The target is an archaeal flavodoxin-like domain-containing protein.

Target sequence: MNISIIYESKYGNGKEAMTYLGDSLKKKGYSVQLMSIHEIKPHSLPESDLYIFSAPNAFGKIVRSMRKFLEKIEIKNSSACYILVNTCLNPSSSQDKGLEQMEEILREKNISKLSAGLKLKVMAIKGPLESGYKIKLDDFAQTLHTFLQN

Starting minibinder sequence: GYPMTPERREMLERIAAAARKVDGDPDITTESVANYFADMSDEVVLAYAIEISRIDEEERRAQ

A model of the two together, with the target as the first chain:
Amino acid sequence: MNISIIYESKYGNGKEAMTYLGDSLKKKGYSVQLMSIHEIKPHSLPESDLYIFSAPNAFGKIVRSMRKFLEKIEIKNSSACYILVNTCLNPSSSQDKGLEQMEEILREKNISKLSAGLKLKVMAIKGPLESGYKIKLDDFAQTLHTFLQN
Amino acid sequence: GYPMTPERREMLERIAAAARKVDGDPDITTESVANYFADMSDEVVLAYAIEISRIDEEERRAQ
């Protein structure tokens, strides 16, 4: 099972979270590749069984760099799935629409959502991540593992 | 929720103006920011207004 984690992170919080998630998934036996959207072309994604897309929300909306990246991606594996992780200041706000915005863009791609995405709280614009974020990511990795086993 | 005082509105206006520049997103409005932060106190909103204003200035100077 090959997993690609593809992220945008302006201040490092998303990179920190995705590094931790990647390590948690590797411990469960998955082959994981971690890449910034600035290190890869959207038309040249590695073929993967699962794509994890992560980006910060700018006050409830996905940052423009990830929006433009997702609009351009090409998925060659018709059996591939995706799941989403956002970092945001107020994950409980009814106006936090970043996951929904990413899902809308990805609906036009040859890829299905595996399950509900995850929101991680940042305590300020430059961070840090909420103190319980590793527990949330360990739980999320276990949930992904369960879905991938059927 | 928290009452919308003139002071709170001014802080939210500052956040929206700076966020439009920092994130390059012209669709960020004072109303959208106010709704996003509706459950946050004036002290928290002020901290964000200060922080994003500093980020905006730092990024402009780095250009």

All structures and outcomes here are computed predictions, and none is a laboratory measurement.

## Candidate 1: Tyr48 and Glu59

Mutating binder tyrosine 48 to tryptophan and glutamate 59 to tyrosine, both in helix 3, gives a much poorer predicted binder than the starting design, which remains the current lead. Trp48 still rests against target Leu89 and Ile125 but lacks tyrosine's hydrogen bond to the Met123 backbone. Tyr59 gives up a salt bridge to target Lys10 and a hydrogen bond to Tyr11. Either mutation could be responsible.

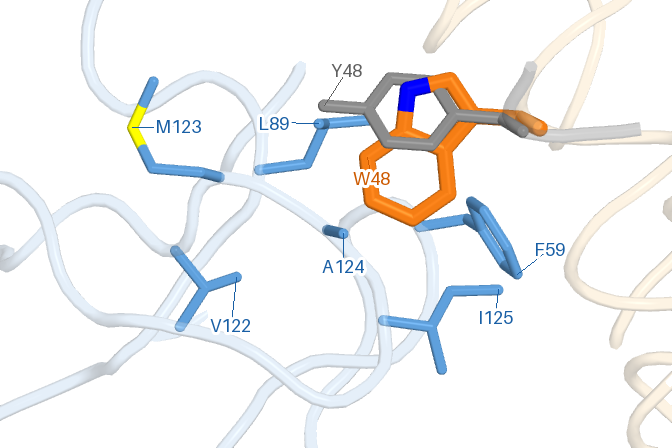
Tyrosine 48 (gray) to tryptophan (orange), with target residues including Leu89, Met123 and Ile125 in blue. In every panel, a dashed line is a polar contact in that particular model; only those that persist from model to model count as bonds in the text.

## Candidate 2: Met40

Methionine 40 to alanine, in a binder loop, leaves predicted binding about the same. The shorter side chain no longer reaches target Asn90, suggesting that this contact contributes little.

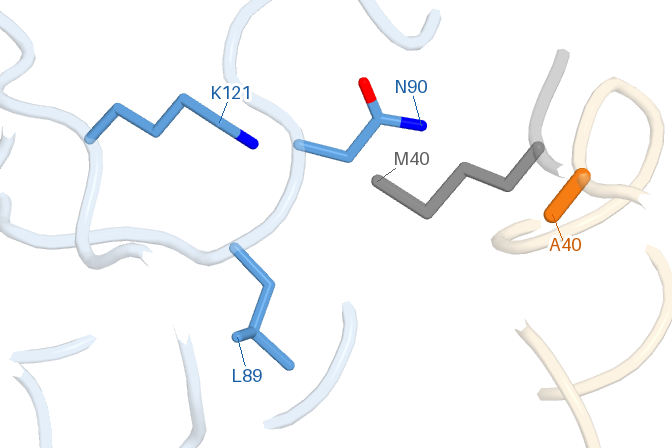
Methionine 40 to alanine, with target Leu89, Asn90 and Lys121.

## Candidate 3: Glu58 and Glu59

With glutamate 58 to valine and glutamate 59 to serine, the candidate is level with the current lead by the score. Helix 3 loses its salt bridges to target Lys126 and Lys10 and its hydrogen bond to Tyr11. New contacts may compensate: binder Asp23 pairs with target Lys10, and binder Asp39 bonds to target Asn90.

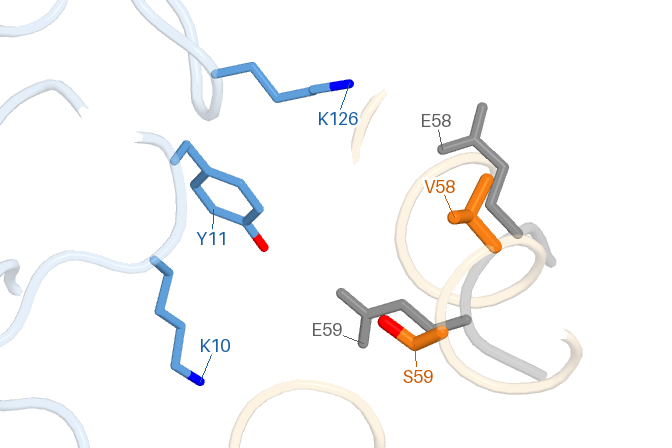
Glutamate 58 to valine and glutamate 59 to serine, with target Lys10, Tyr11 and Lys126.

## Candidate 4: Ile15 and Asn35

A candidate carrying isoleucine 15 to glutamate in helix 1 and asparagine 35 to threonine in helix 2 is expected to be a far weaker binder. The original residues touch target Phe59 and Gln95, respectively, but the mutant cannot be placed reliably on the target. A charge beside the nonpolar Phe59 ring is a plausible cause, although neither mutation is tested alone.

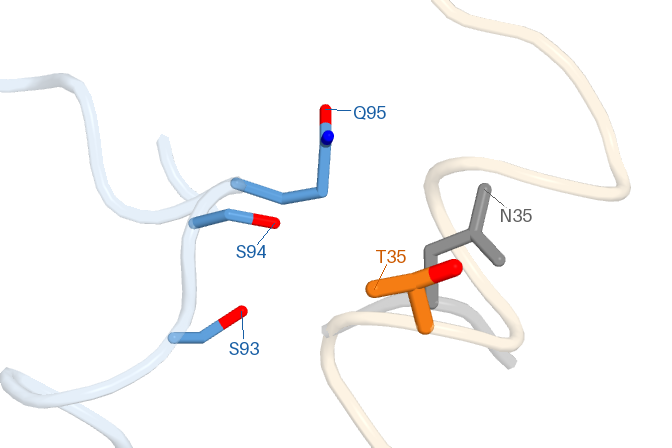
Asparagine 35 to threonine, with target Ser93, Ser94 and Gln95.

## Candidate 5: Ile52

Isoleucine 52 to phenylalanine in helix 3 yields a comparable predicted binder. The ring keeps the contact with target Ile125 and also reaches Phe59, while binder Pro26 and Asp27 engage target Arg64. These additions bring no clear advantage, and the mutation is not retained.

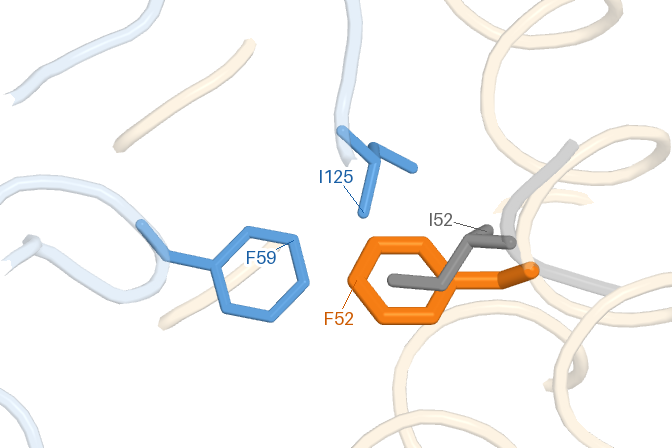
Isoleucine 52 to phenylalanine, with target Phe59 and Ile125.

## Candidate 6: Glu58

Changing glutamate 58 to arginine makes little difference by the score. The salt bridge to target Lys126 gives way to neighboring positive charges. Near the end of helix 3, these flexible side chains may have enough solvent exposure to soften the repulsion.

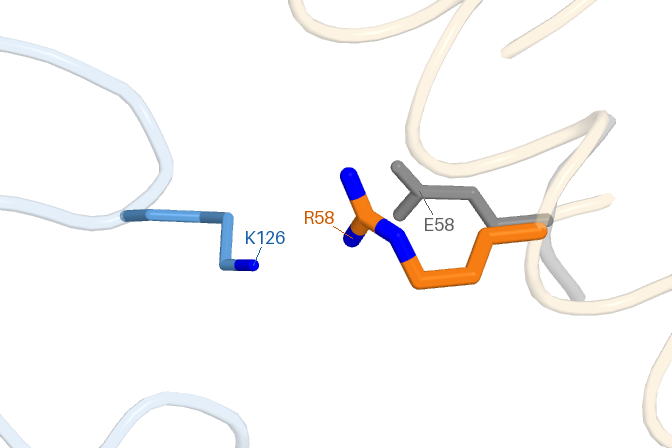
Glutamate 58 to arginine, with target Lys126.

## Candidate 7: Ile52 and Glu58

Combining isoleucine 52 to phenylalanine with glutamate 58 to lysine is far inferior by the score. Phe52 again touches target Phe59 and Ile125, and Lys58 replaces the salt bridge with a like charge near target Lys126. Since Phe52 and a positive residue at 58 are each tolerated separately, the contacts do not explain so large a drop.

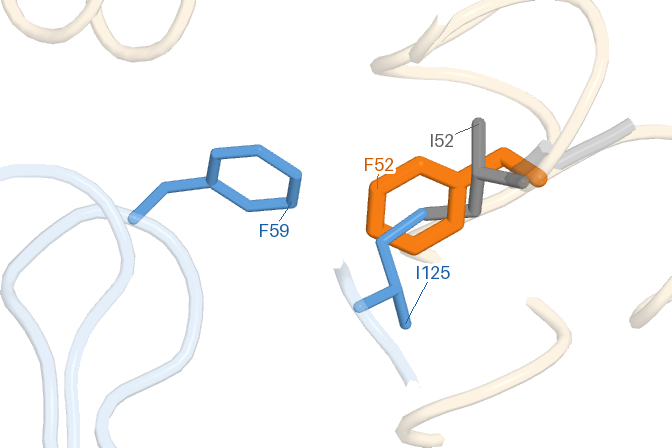
Isoleucine 52 to phenylalanine in the double mutant, with target Phe59 and Ile125.

## Candidate 8: Glu51

Predicted binding holds steady with glutamate 51 to leucine in helix 3. Leucine stays against target Ile125 but cannot make glutamate's hydrogen bonds to the backbone of Ile125 and Lys126. Nonpolar contact may be enough at this position.

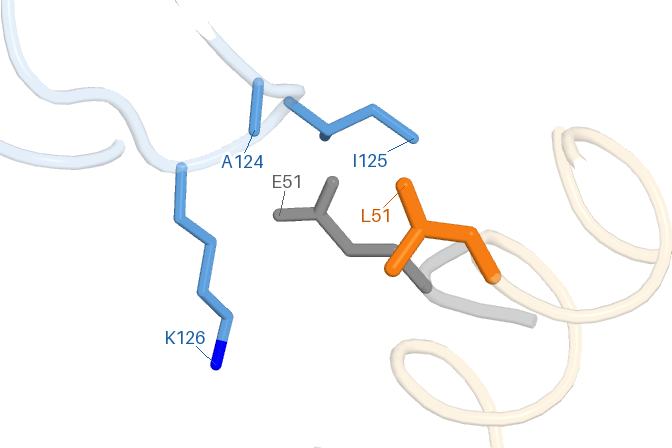
Glutamate 51 to leucine, with target Ala124, Ile125 and Lys126.

## Candidate 9: Val22 and Asp23

Valine 22 to leucine together with aspartate 23 to tyrosine produces a better predicted binder, which becomes the current lead. At the end of helix 1, Asp23 touches only target Ala58, whereas Tyr23 also covers Lys10 and Val63. Residue 22 keeps its backbone hydrogen bond to target Lys10, though binder Glu59 loses its salt bridge there. The ring's broader surface may help, but this pairing cannot separate the two mutations.

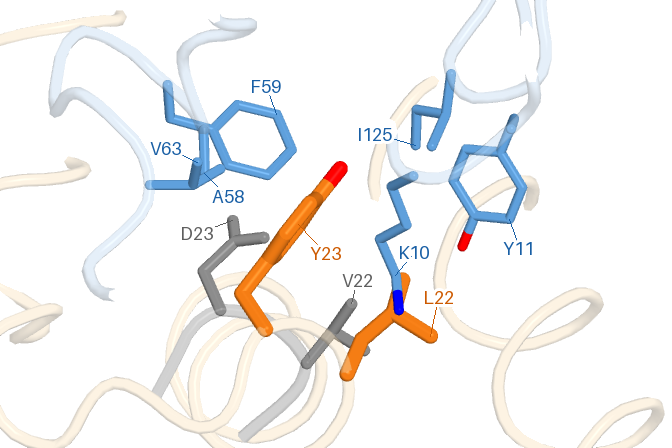
Valine 22 to leucine and aspartate 23 to tyrosine, with target Lys10, Ala58 and Val63.

## Candidate 10: Ile55

With isoleucine 55 to tryptophan in helix 3, the design is expected to be a much weaker binder. Both side chains lie against target Ile125 and Lys126. Elsewhere, binder Asp25 and Met40 lose contact with target Arg67 and Asn90, respectively, while binder Tyr36 gains target Asp96. The bulky indole may shift how the binder sits.

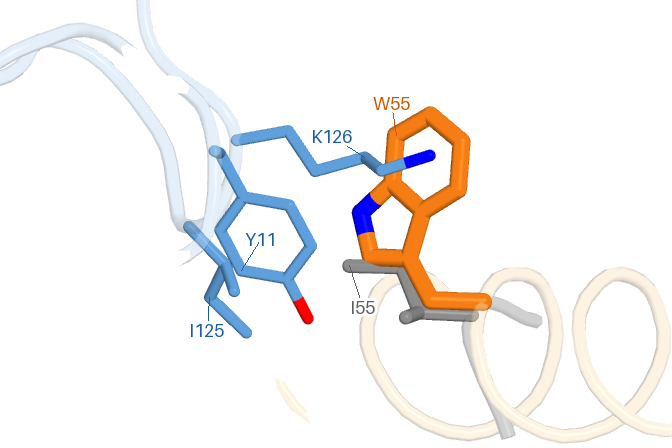
Isoleucine 55 to tryptophan, with target Tyr11, Ile125 and Lys126.

## Candidate 11: Leu22

Leucine 22 to glutamine is inferior to the current lead by the score. The hydrogen bond to target Lys10 survives, as it uses the binder's backbone, but binder Asp25 no longer leans on target Arg64. The position may prefer a nonpolar side chain, although its own contacts offer no explanation.

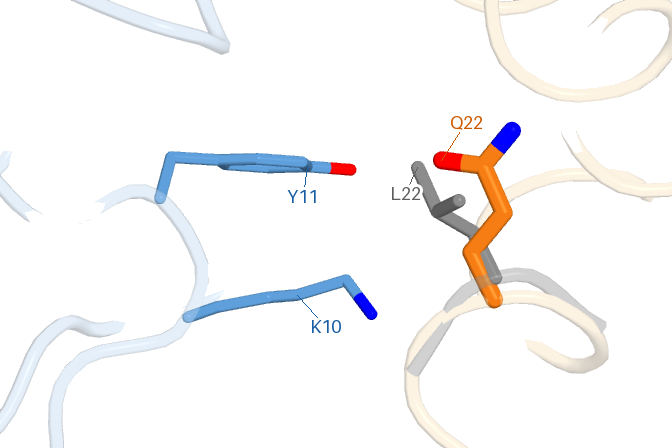
Leucine 22 to glutamine, with target Lys10 and Tyr11.

## Candidate 12: Val33

Valine 33 to methionine in helix 2 is expected to make a stronger binder and joins the current lead. Valine has no consistent target contact, whereas the longer, flexible methionine reaches target Phe59. Binder Tyr23 now meets the same ring. Fuller nonpolar enclosure of Phe59 probably outweighs the salt bridges lost between binder Asp25 and Asp27 and target Arg67.

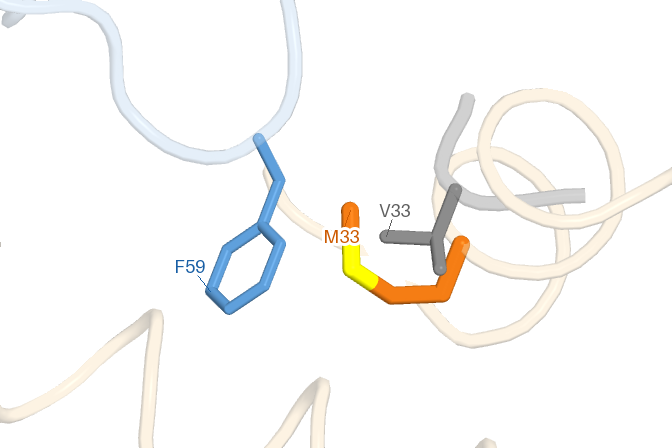
Valine 33 to methionine, with target Phe59.

## Candidate 13: Ser41

Serine 41 to proline gives an essentially equivalent predicted binder. Neither residue steadily touches the target, and this binder loop appears to accommodate proline's restricted backbone.

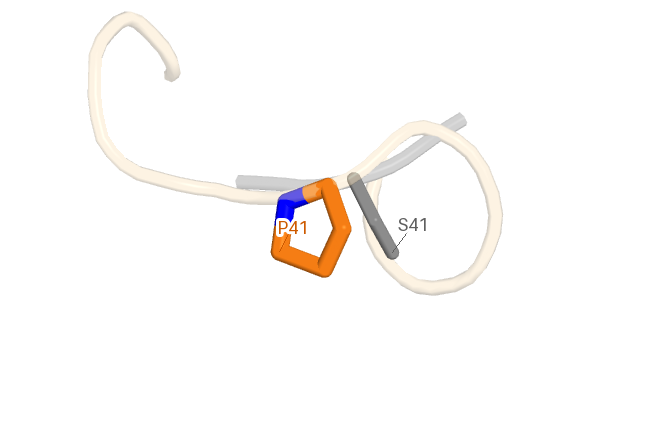
Serine 41 to proline, with no target residue near enough to draw.

## Candidate 14: Gly24 and Tyr48

A far poorer predicted binder results from glycine 24 to glutamate plus tyrosine 48 to methionine. In the current lead, loop residue Gly24 grazes target Arg64, and Tyr48 sits against target Leu89 and Ile125. The mutant has no dependable binding orientation. Loss of the aromatic ring may matter, but an effect of Glu24 on the loop cannot be excluded.

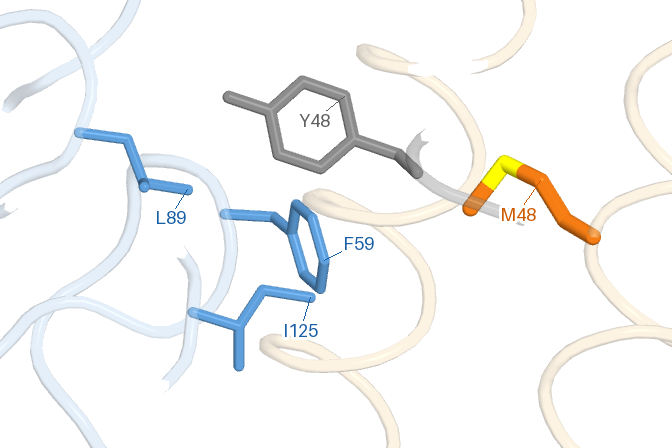
Tyrosine 48 to methionine, overlaid on the current lead's pose, with target Phe59, Leu89 and Ile125.

## Candidate 15: Leu22

Reverting leucine 22 to valine is superior by the score, and this candidate becomes the current lead. Valine keeps the backbone hydrogen bond to target Lys10 without pressing against that residue. Binder Glu59 regains its salt bridge to Lys10, and binder Tyr48 reaches target Phe59. A side chain more compact than leucine or glutamine may leave the lysine more room. The result also suggests that Tyr23 accounts for the gain in candidate 9.

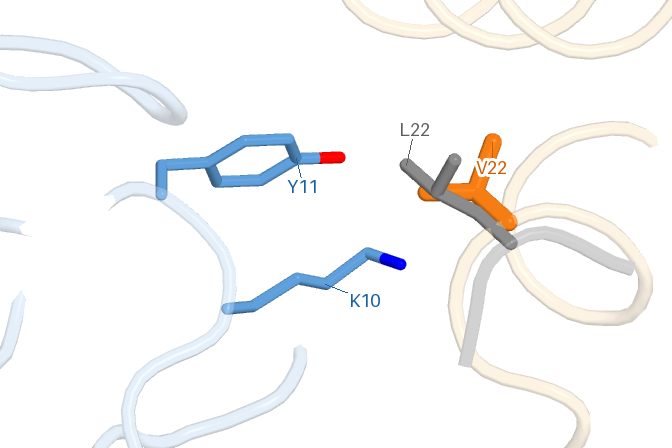
Leucine 22 to valine, with target Lys10 and Tyr11.

## Candidate 16: Gly24

Glycine 24 to aspartate is expected to bind about as well as the current lead. A glancing contact with target Arg64 becomes a salt bridge and a backbone hydrogen bond, while binder Tyr36 loses packing against target Asp96. Another charge may add little to an already acidic loop.

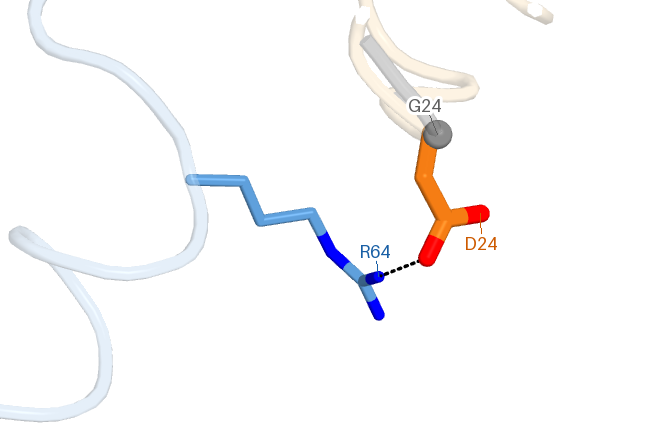
Glycine 24 to aspartate, with target Arg64.

## Candidate 17: Lys21

By the score, lysine 21 to alanine is neutral. This fits a helix 1 position where neither side chain makes lasting contact with the target.

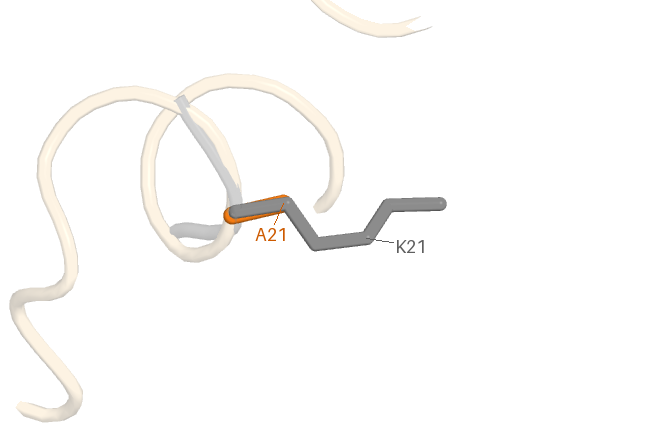
Lysine 21 to alanine, with no target residue near enough to draw.

## Candidate 18: Asn35

Asparagine 35 to glutamate makes neither a better nor a poorer predicted binder. Asparagine brushes target Gln95, and glutamate only skims Gln95 and Lys97. The binder also trades a salt bridge from Asp25 to target Lys61 for one from Asp27 to target Arg67, changes that may cancel.

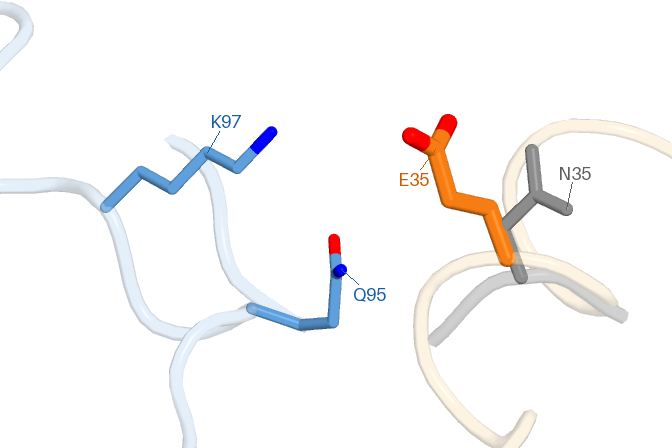
Asparagine 35 to glutamate, with target Gln95 and Lys97.

## Candidate 19: Tyr36

After tyrosine 36 to histidine in helix 2, expected binding is about unchanged. Tyrosine lies across target Phe59, Gly60, Gln95 and Asp96 and hydrogen bonds to Asn90 and Asp96. The smaller histidine keeps only Phe59 and adds a hydrogen bond to its backbone, so a ring against Phe59 may be the main requirement.

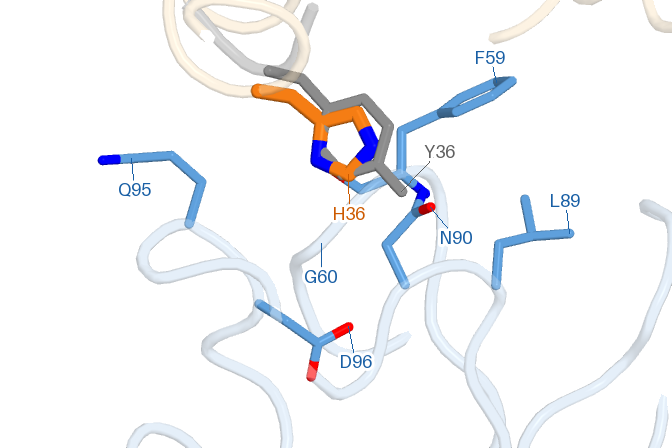
Tyrosine 36 to histidine, with target Phe59, Gly60, Asn90, Gln95 and Asp96.

## Final design and target preferences

The best design is candidate 15, a far better predicted binder than the starting design. It carries aspartate 23 to tyrosine and valine 33 to methionine, with the original valine restored at position 22.

Final sequence: GYPMTPERREMLERIAAAARKVYGDPDITTESMANYFADMSDEVVLAYAIEISRIDEEERRAQ

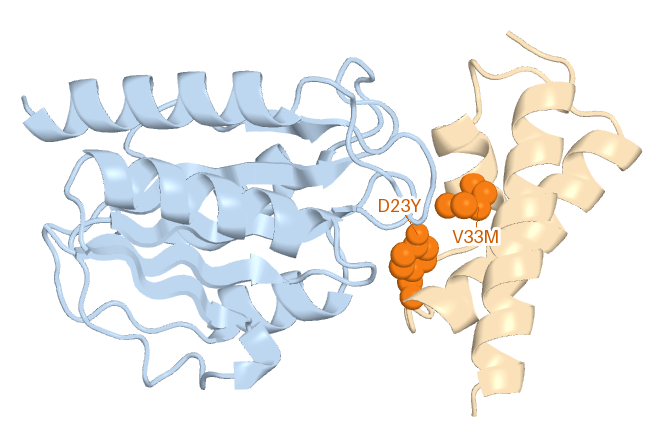
The final complex, with the target pale blue, the binder pale orange and the mutated Tyr23 and Met33 side chains as orange spheres.

The predictions chiefly favor a nonpolar enclosure for target Phe59. The binder supplies it through Ile15, Ala19, the long Met33 side chain and rings at positions 23, 36 and 37, with histidine tolerated at 36. Binder Tyr48 and Ile52 extend this surface to target Ile125. Size matters as well as hydrophobicity: isoleucine is strongly preferred to tryptophan at binder position 55, valine is preferred to leucine or glutamine at 22, and phenylalanine adds nothing at 52.

Around this core, binder Asp25 and Asp27 face target Lys61 and Arg64, while binder Glu58 and Glu59 pair with target Lys126 and Lys10. Acidic residues suit this basic rim, but individual salt bridges appear replaceable, and an added one brings no predicted gain.

The predictions strongly disfavor the binder pairs Glu15 with Thr35, Trp48 with Tyr59, Glu24 with Met48, and Phe52 with Lys58. None of these losses is traced to a single mutation, so the cautious choice is to keep position 15 nonpolar, retain Tyr48, and recheck tolerated changes whenever they are combined.